Client: The target is elongation factor P from Novosphingobium: MTRTMKPLLVSALALSAGLALAAPGGQIGALPMGDFVCELPGDATGPAGVHQAEEDFTVVNATTYTNFEGRGSYLLTGTQVVMTSGPKQGEKYHRISANFLRKLAPDGSDSTLRCIRRVTNNR

The starting minibinder is: DNDRLDEIIIQLKEQLVEMYQQGKSEDAFEELIDEFQEKAEQEGFDEEEIEEIAEDFKGMYKYLKKAKKAQ

This is the structural model for those sequences.
Amino acid sequence: MTRTMKPLLVSALALSAGLALAAPGGQIGALPMGDFVCELPGDATGPAGVHQAEEDFTVVNATTYTNFEGRGSYLLTGTQVVMTSGPKQGEKYHRISANFLRKLAPDGSDSTLRCIRRVTNNR
Amino acid sequence: DNDRLDEIIIQLKEQLVEMYQQGKSEDAFEELIDEFQEKAEQEGFDEEEIEEIAEDFKGMYKYLKKAKKAQ
């Protein structure tokens, strides 16, 4: 009956309406340890970026971040970071590179806030 | 030591996400987390840190289930 294997390998295209950006399913990873300093873009006549200190956080291991209010956990799957507990619970980021995140807006689109890991050199 | 703990954390996350995708019960997640705690403490990692990570994983699972149902 189900004699021959006729179902194709991929019958349903993953062309889900571009709203399903945040499904967990990519490879689990870890952010590098260190301070992520967050800023909004500056203008052409002012500073290059406008520091948003309340957005800063520190990655302390493969699952934990801290900030000025406390600590929590994060989950990195593929290129998406989700803060899964703590003071930033529910906040999401698009990982552009290991040291460069862009915060997601509530509607799931990239915002203009970027968080960049800094090398500790004097603090 | 720190690299070893991160390795174990990632392995646990992979198992938890797989169980979440399979629709496993919360009790199954808690059993896996308990096994993680026991192994990590036997390997000499800090007990307070391991307990905090275990609580974070329990919260992570509940967060993911709540987010899925809200969609």

Consultant: Everything said here about binding, structures and outcomes alike, is computed rather than measured.

Client: What does E18Q, in the binder's helix 1, do in the first trial?

Consultant: It is predicted to be tolerated. Neither side chain has a steady target contact. Binder K13 loses its packing against target L75, at no evident cost. The start remains the parent sequence, the best design so far, on which each trial builds.

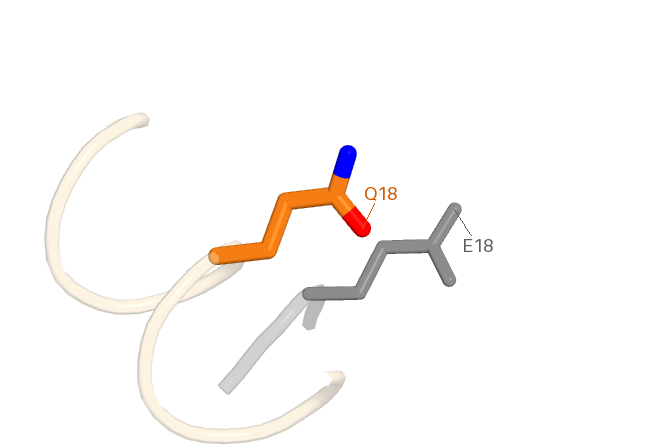
E18Q, with the old side chain gray and the new orange; target residues, otherwise blue, are too distant to appear. Only one of the repeated predictions is pictured each time, with dashes for its possible hydrogen bonds; the text follows the consensus of the predictions, so the two can differ.

Client: What about Y63A, in helix 3?

Consultant: That mutation is predicted to be severely damaging. The tyrosine lies against target V82, Q89 and G90, and with alanine no reliable complex emerges. A methyl group probably cannot cover the surface that the ring does.

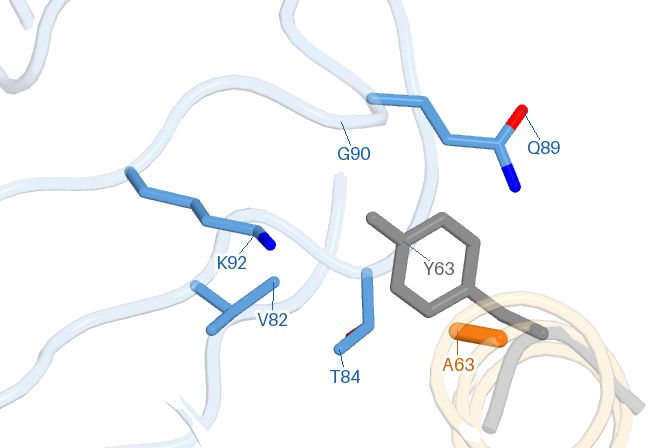
Y63A with target V82, T84, Q89 and G90.

Client: And Y20W, in helix 1, with Y63D?

Consultant: The pair is predicted to be severely damaging, leaving the binder's placement uncertain. Binder Y20 has no steady target contact, so trading the ring at 63 for a short, charged group is the likelier cause.

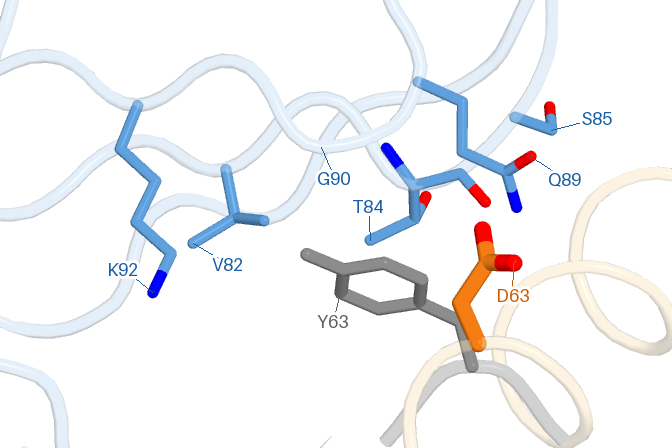
Y63D with target V82, T84, Q89 and G90.

Client: How does K13Q, in helix 1, fare?

Consultant: It is predicted to be advantageous, and joins the parent sequence. Glutamine keeps lysine's packing against target I28 and L75 and its hydrogen bonds to T63 and the A62 backbone, while losing the T63 packing and the Y74 backbone bond. A neutral side chain may suit these hydrophobic neighbors better.

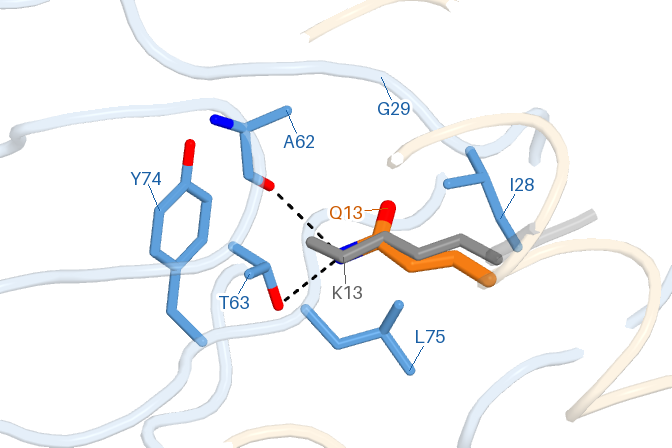
K13Q among target I28, A62, T63, Y74 and L75.

Client: What of E52V and M60R, both in helix 3?

Consultant: Together they are predicted to be severely damaging, with no dependable binding mode. In the parent sequence, E52 forms a salt bridge with target R71, and M60 rests against target L75 and T84. Charged arginine may fit poorly beside that leucine, but neither mutation is tested alone.

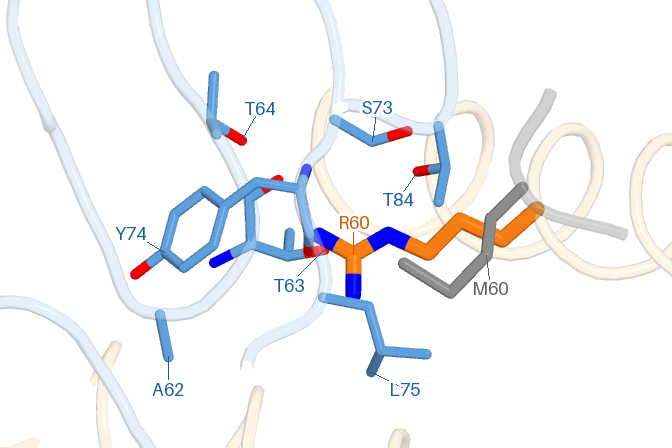
M60R near target S73, L75 and T84.

Client: And I9M in helix 1 with E49D in helix 3?

Consultant: This trial is predicted to be severely damaging, and yields no convincing complex. Binder I9 sits against target N61, A62 and T63, whereas E49 has no steady partner. That suggests the longer, unbranched methionine fits badly.

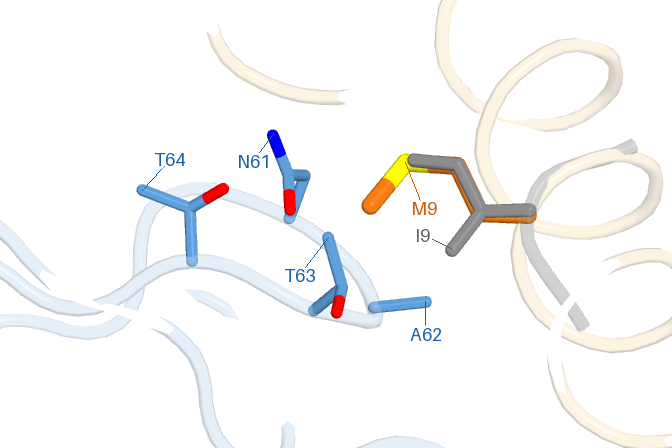
I9M beside target N61, A62, T63 and T64.

Client: What if I9T comes with F57W, in helix 3?

Consultant: The combination is predicted to be severely damaging. Both original residues touch target T63, and the variant cannot be placed reliably. Threonine's polarity, tryptophan's bulk or both could be responsible.

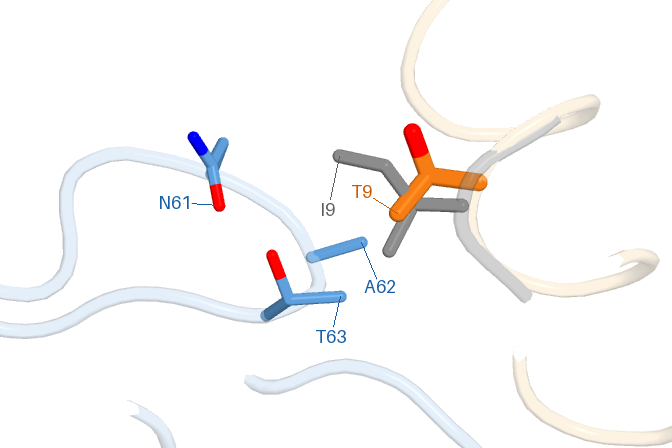
I9T beside target N61, A62 and T63.

Client: How about E14D and Q21D, in helix 1?

Consultant: They are predicted to be damaging. Binder residue 14 still touches target I28, and residue 21 has no steady contact either way, so the contacts leave this result unexplained.

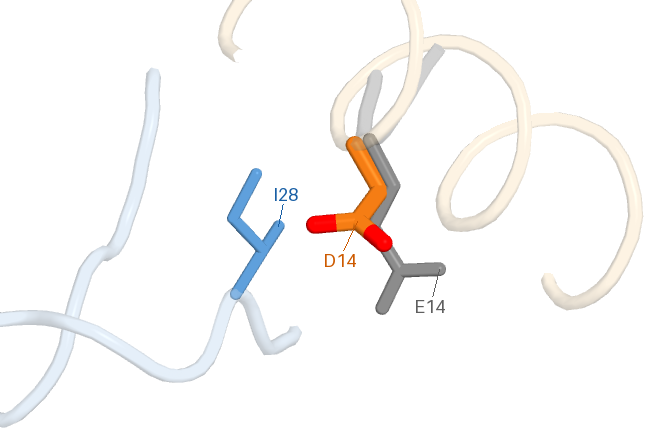
E14D next to target I28.

Client: What happens with E49K and D56L, in helix 3?

Consultant: These are predicted to be damaging. Binder D56 hydrogen-bonds to target T64, has a backbone hydrogen bond with S73 and forms a salt bridge with R71. The variant sits differently, with L56 against target V82 and T84 and binder K49 grazing target Q89. Losing the polar network may be what lets it shift.

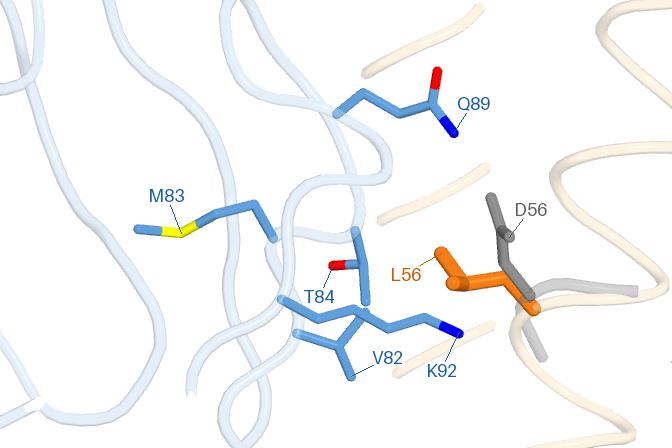
D56L with target V82, T84 and Q89, the old binder overlaid on the new pose.

Client: And E14D with Y63M?

Consultant: That pair is predicted to be severely damaging, with no trustworthy pose. In this parent sequence, Y63 spans target L21, V82, T84, Q89 and G90. Flexible methionine may be a poor substitute for a flat ring, though E14D could contribute.

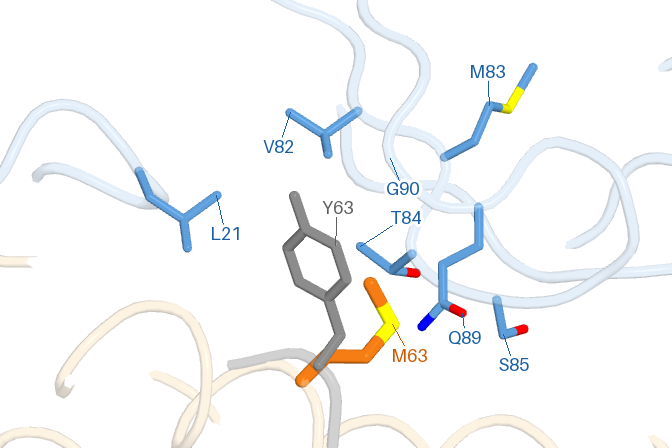
Y63M among target L21, V82, T84, Q89 and G90.

Client: What does E52N do alone?

Consultant: It is predicted to be tolerated, and the parent sequence stays. Asparagine still lies against target R71 without forming the salt bridge, so that charge pair appears dispensable.

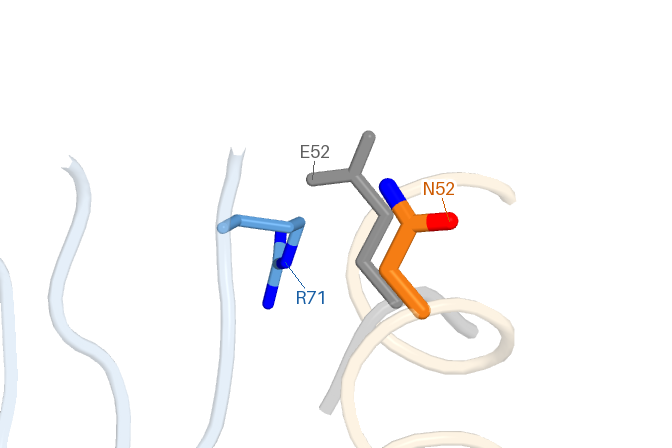
E52N next to target R71.

Client: And I10T, in helix 1, with E52H?

Consultant: This variant is predicted to be severely damaging, and has no clear docking position. Binder I10 normally touches target A62, and E52 pairs with target R71. Since position 52 can lose its charge, I suspect the smaller, more polar residue at 10, without excluding the histidine.

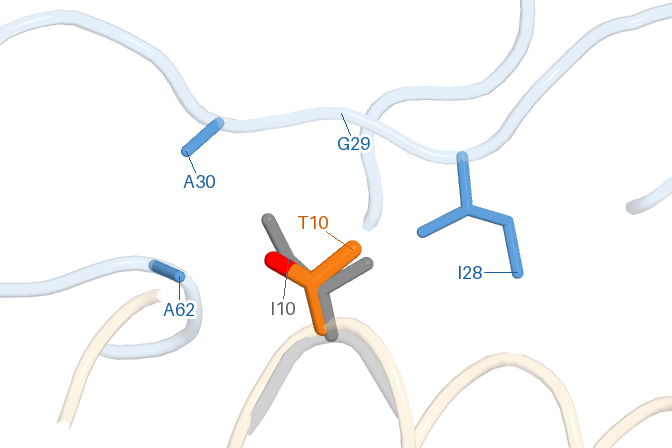
I10T near target I28, G29, A30 and A62.

Client: How do E14R and E52L fare?

Consultant: They are predicted to be tolerated, but are not carried forward. Arginine keeps the contact with target I28, and leucine keeps that with target R71, minus the salt bridge. Neither position seems to need an acid.

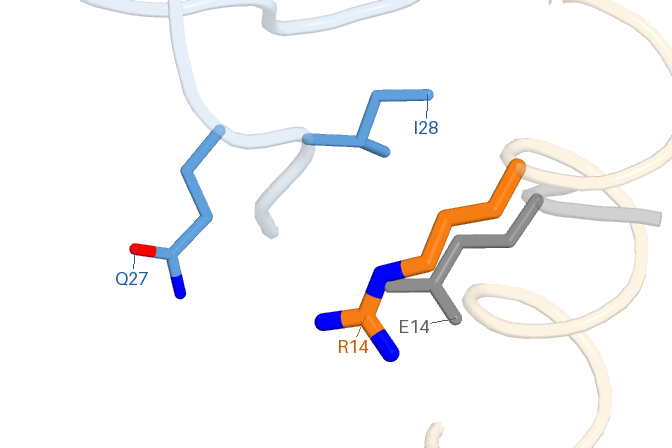
E14R beside target Q27 and I28.

Client: What about D6L and I9D, in helix 1?

Consultant: Those mutations are predicted to be severely damaging, and no credible complex results. Binder D6 touches target N61 and A62 and hydrogen-bonds to the A62 backbone, which leucine's side chain cannot do. Aspartate at 9 puts charge where isoleucine meets target N61, A62 and T63. Either could explain the loss.

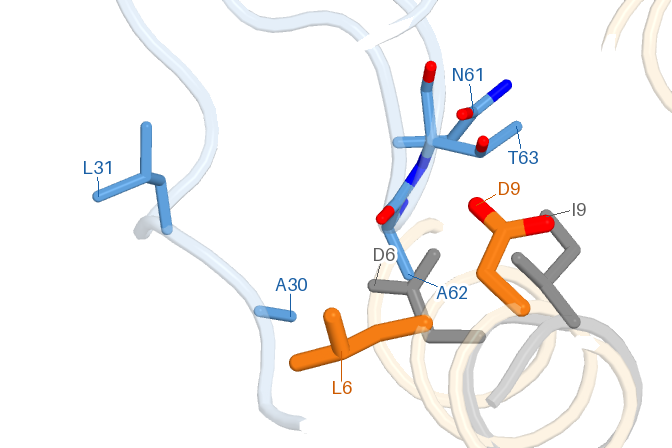
D6L and I9D with target N61, A62 and T63.

Client: And D56H with L64Q, in helix 3?

Consultant: The trial is predicted to be severely damaging, leaving the pose unresolved. Histidine may not fit aspartate's place among target T64, R71 and S73, while glutamine replaces a hydrophobic contact with target L21. Their effects cannot be separated.

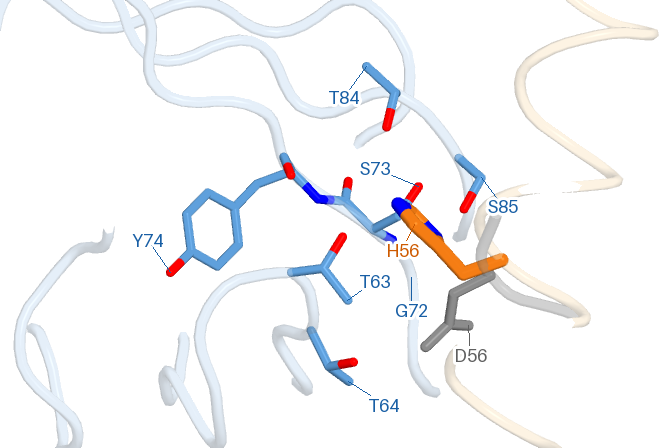
D56H near target T63, T64 and S73.

Client: What comes of Q13L with M60T?

Consultant: They are predicted to be strongly advantageous, and both enter the parent sequence. Leucine gives up glutamine's hydrogen bonds but stays against target I28 and L75, plausibly a better hydrophobic match. Threonine loses methionine's contact with target L75, but keeps T84 and adds a hydrogen bond to it. Binder I10 also gains target I28, while binder F57 leaves target T63. Neither mutation can take sole credit.

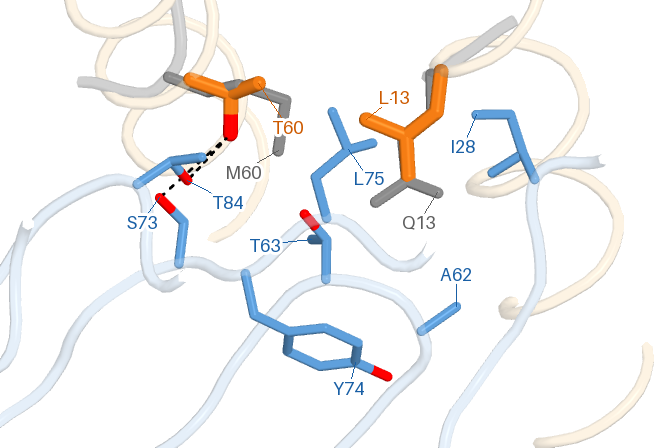
Q13L and M60T with target I28, S73, L75 and T84.

Client: What does D6N do?

Consultant: It is predicted to be tolerated, leaving the parent sequence unchanged. Asparagine preserves the packing with target N61 and A62 and the bond to the A62 backbone, so hydrogen bonding probably matters more here than charge.

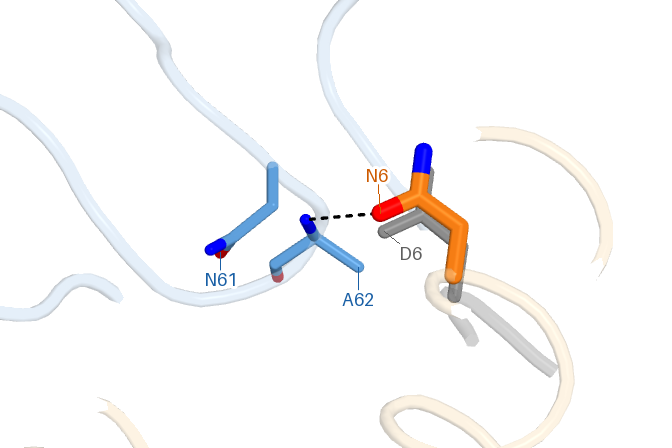
D6N beside target N61 and A62.

Client: And N2L, in the binder's opening loop, with Y20L?

Consultant: This pair is predicted to be advantageous, and is carried forward. Residue 2 goes from brushing target M33 to brushing A30, and residue 20 still has no steady contact. Elsewhere, binder V17 gains packing against target I28, and binder D56 against target T64. The benefit may be indirect, and cannot be assigned to either mutation.

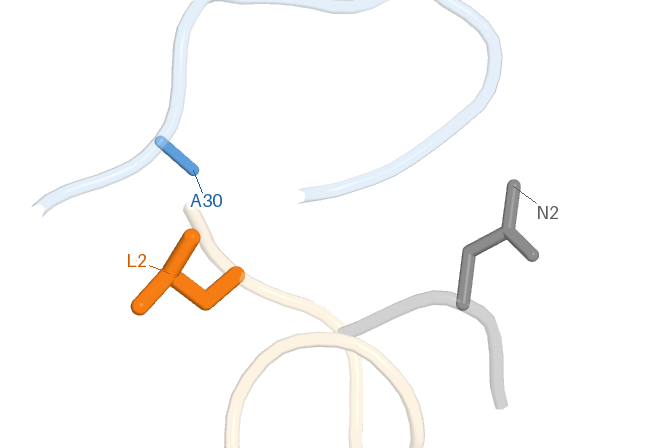
N2L near target A30, the old binder overlaid on the new pose.

Client: How about Q22T, in helix 1, with D56N?

Consultant: The two are predicted to be tolerated, and are not kept. Residue 22 has no steady contact either way. Asparagine at 56 loses the salt bridge to target R71 and the backbone bond with S73, yet still bonds to T64 and lies against S73. It and binder I53 also gain target T63. A small polar residue seems sufficient.

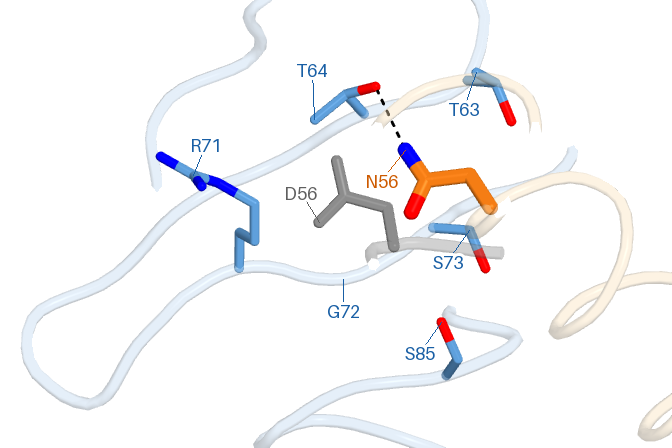
D56N among target T63, T64, R71 and S73.

Client: Which design is best overall?

Consultant: The one carrying N2L, K13L, Y20L and M60T, a set predicted to be strongly advantageous over the start: DLDRLDEIIIQLLEQLVEMLQQGKSEDAFEELIDEFQEKAEQEGFDEEEIEEIAEDFKGTYKYLKKAKKAQ

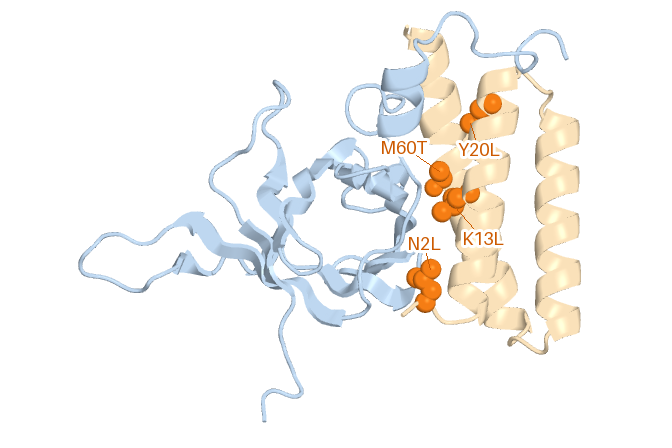
The final complex, with the target pale blue, the binder pale orange and side chains that differ from the start as orange spheres.

Client: So what does this target want from a binder?

Consultant: On helix 1, the predictions favor isoleucines at 9 and 10 against the target's stretch around A62, and aspartate or asparagine at 6 to bond with its backbone. They favor an uncharged residue at 13, leucine in the best design, against target I28 and L75, with binder E14 and V17 also covering I28.

On helix 3, they favor tyrosine at 63 across target V82, T84, Q89 and G90, and a small polar residue at 56 that bonds to target T64. In the best design, binder T60 hydrogen-bonds to target S73 and T84, and binder L64 meets target L75. Negative charge appears optional at 6, 14, 52 and 56.

The clearest thing to avoid is removing the ring at 63. On the weaker evidence of paired mutations, the predictions also disfavor replacing either isoleucine, aspartate at 14, leucine or histidine at 56, and arginine at 60.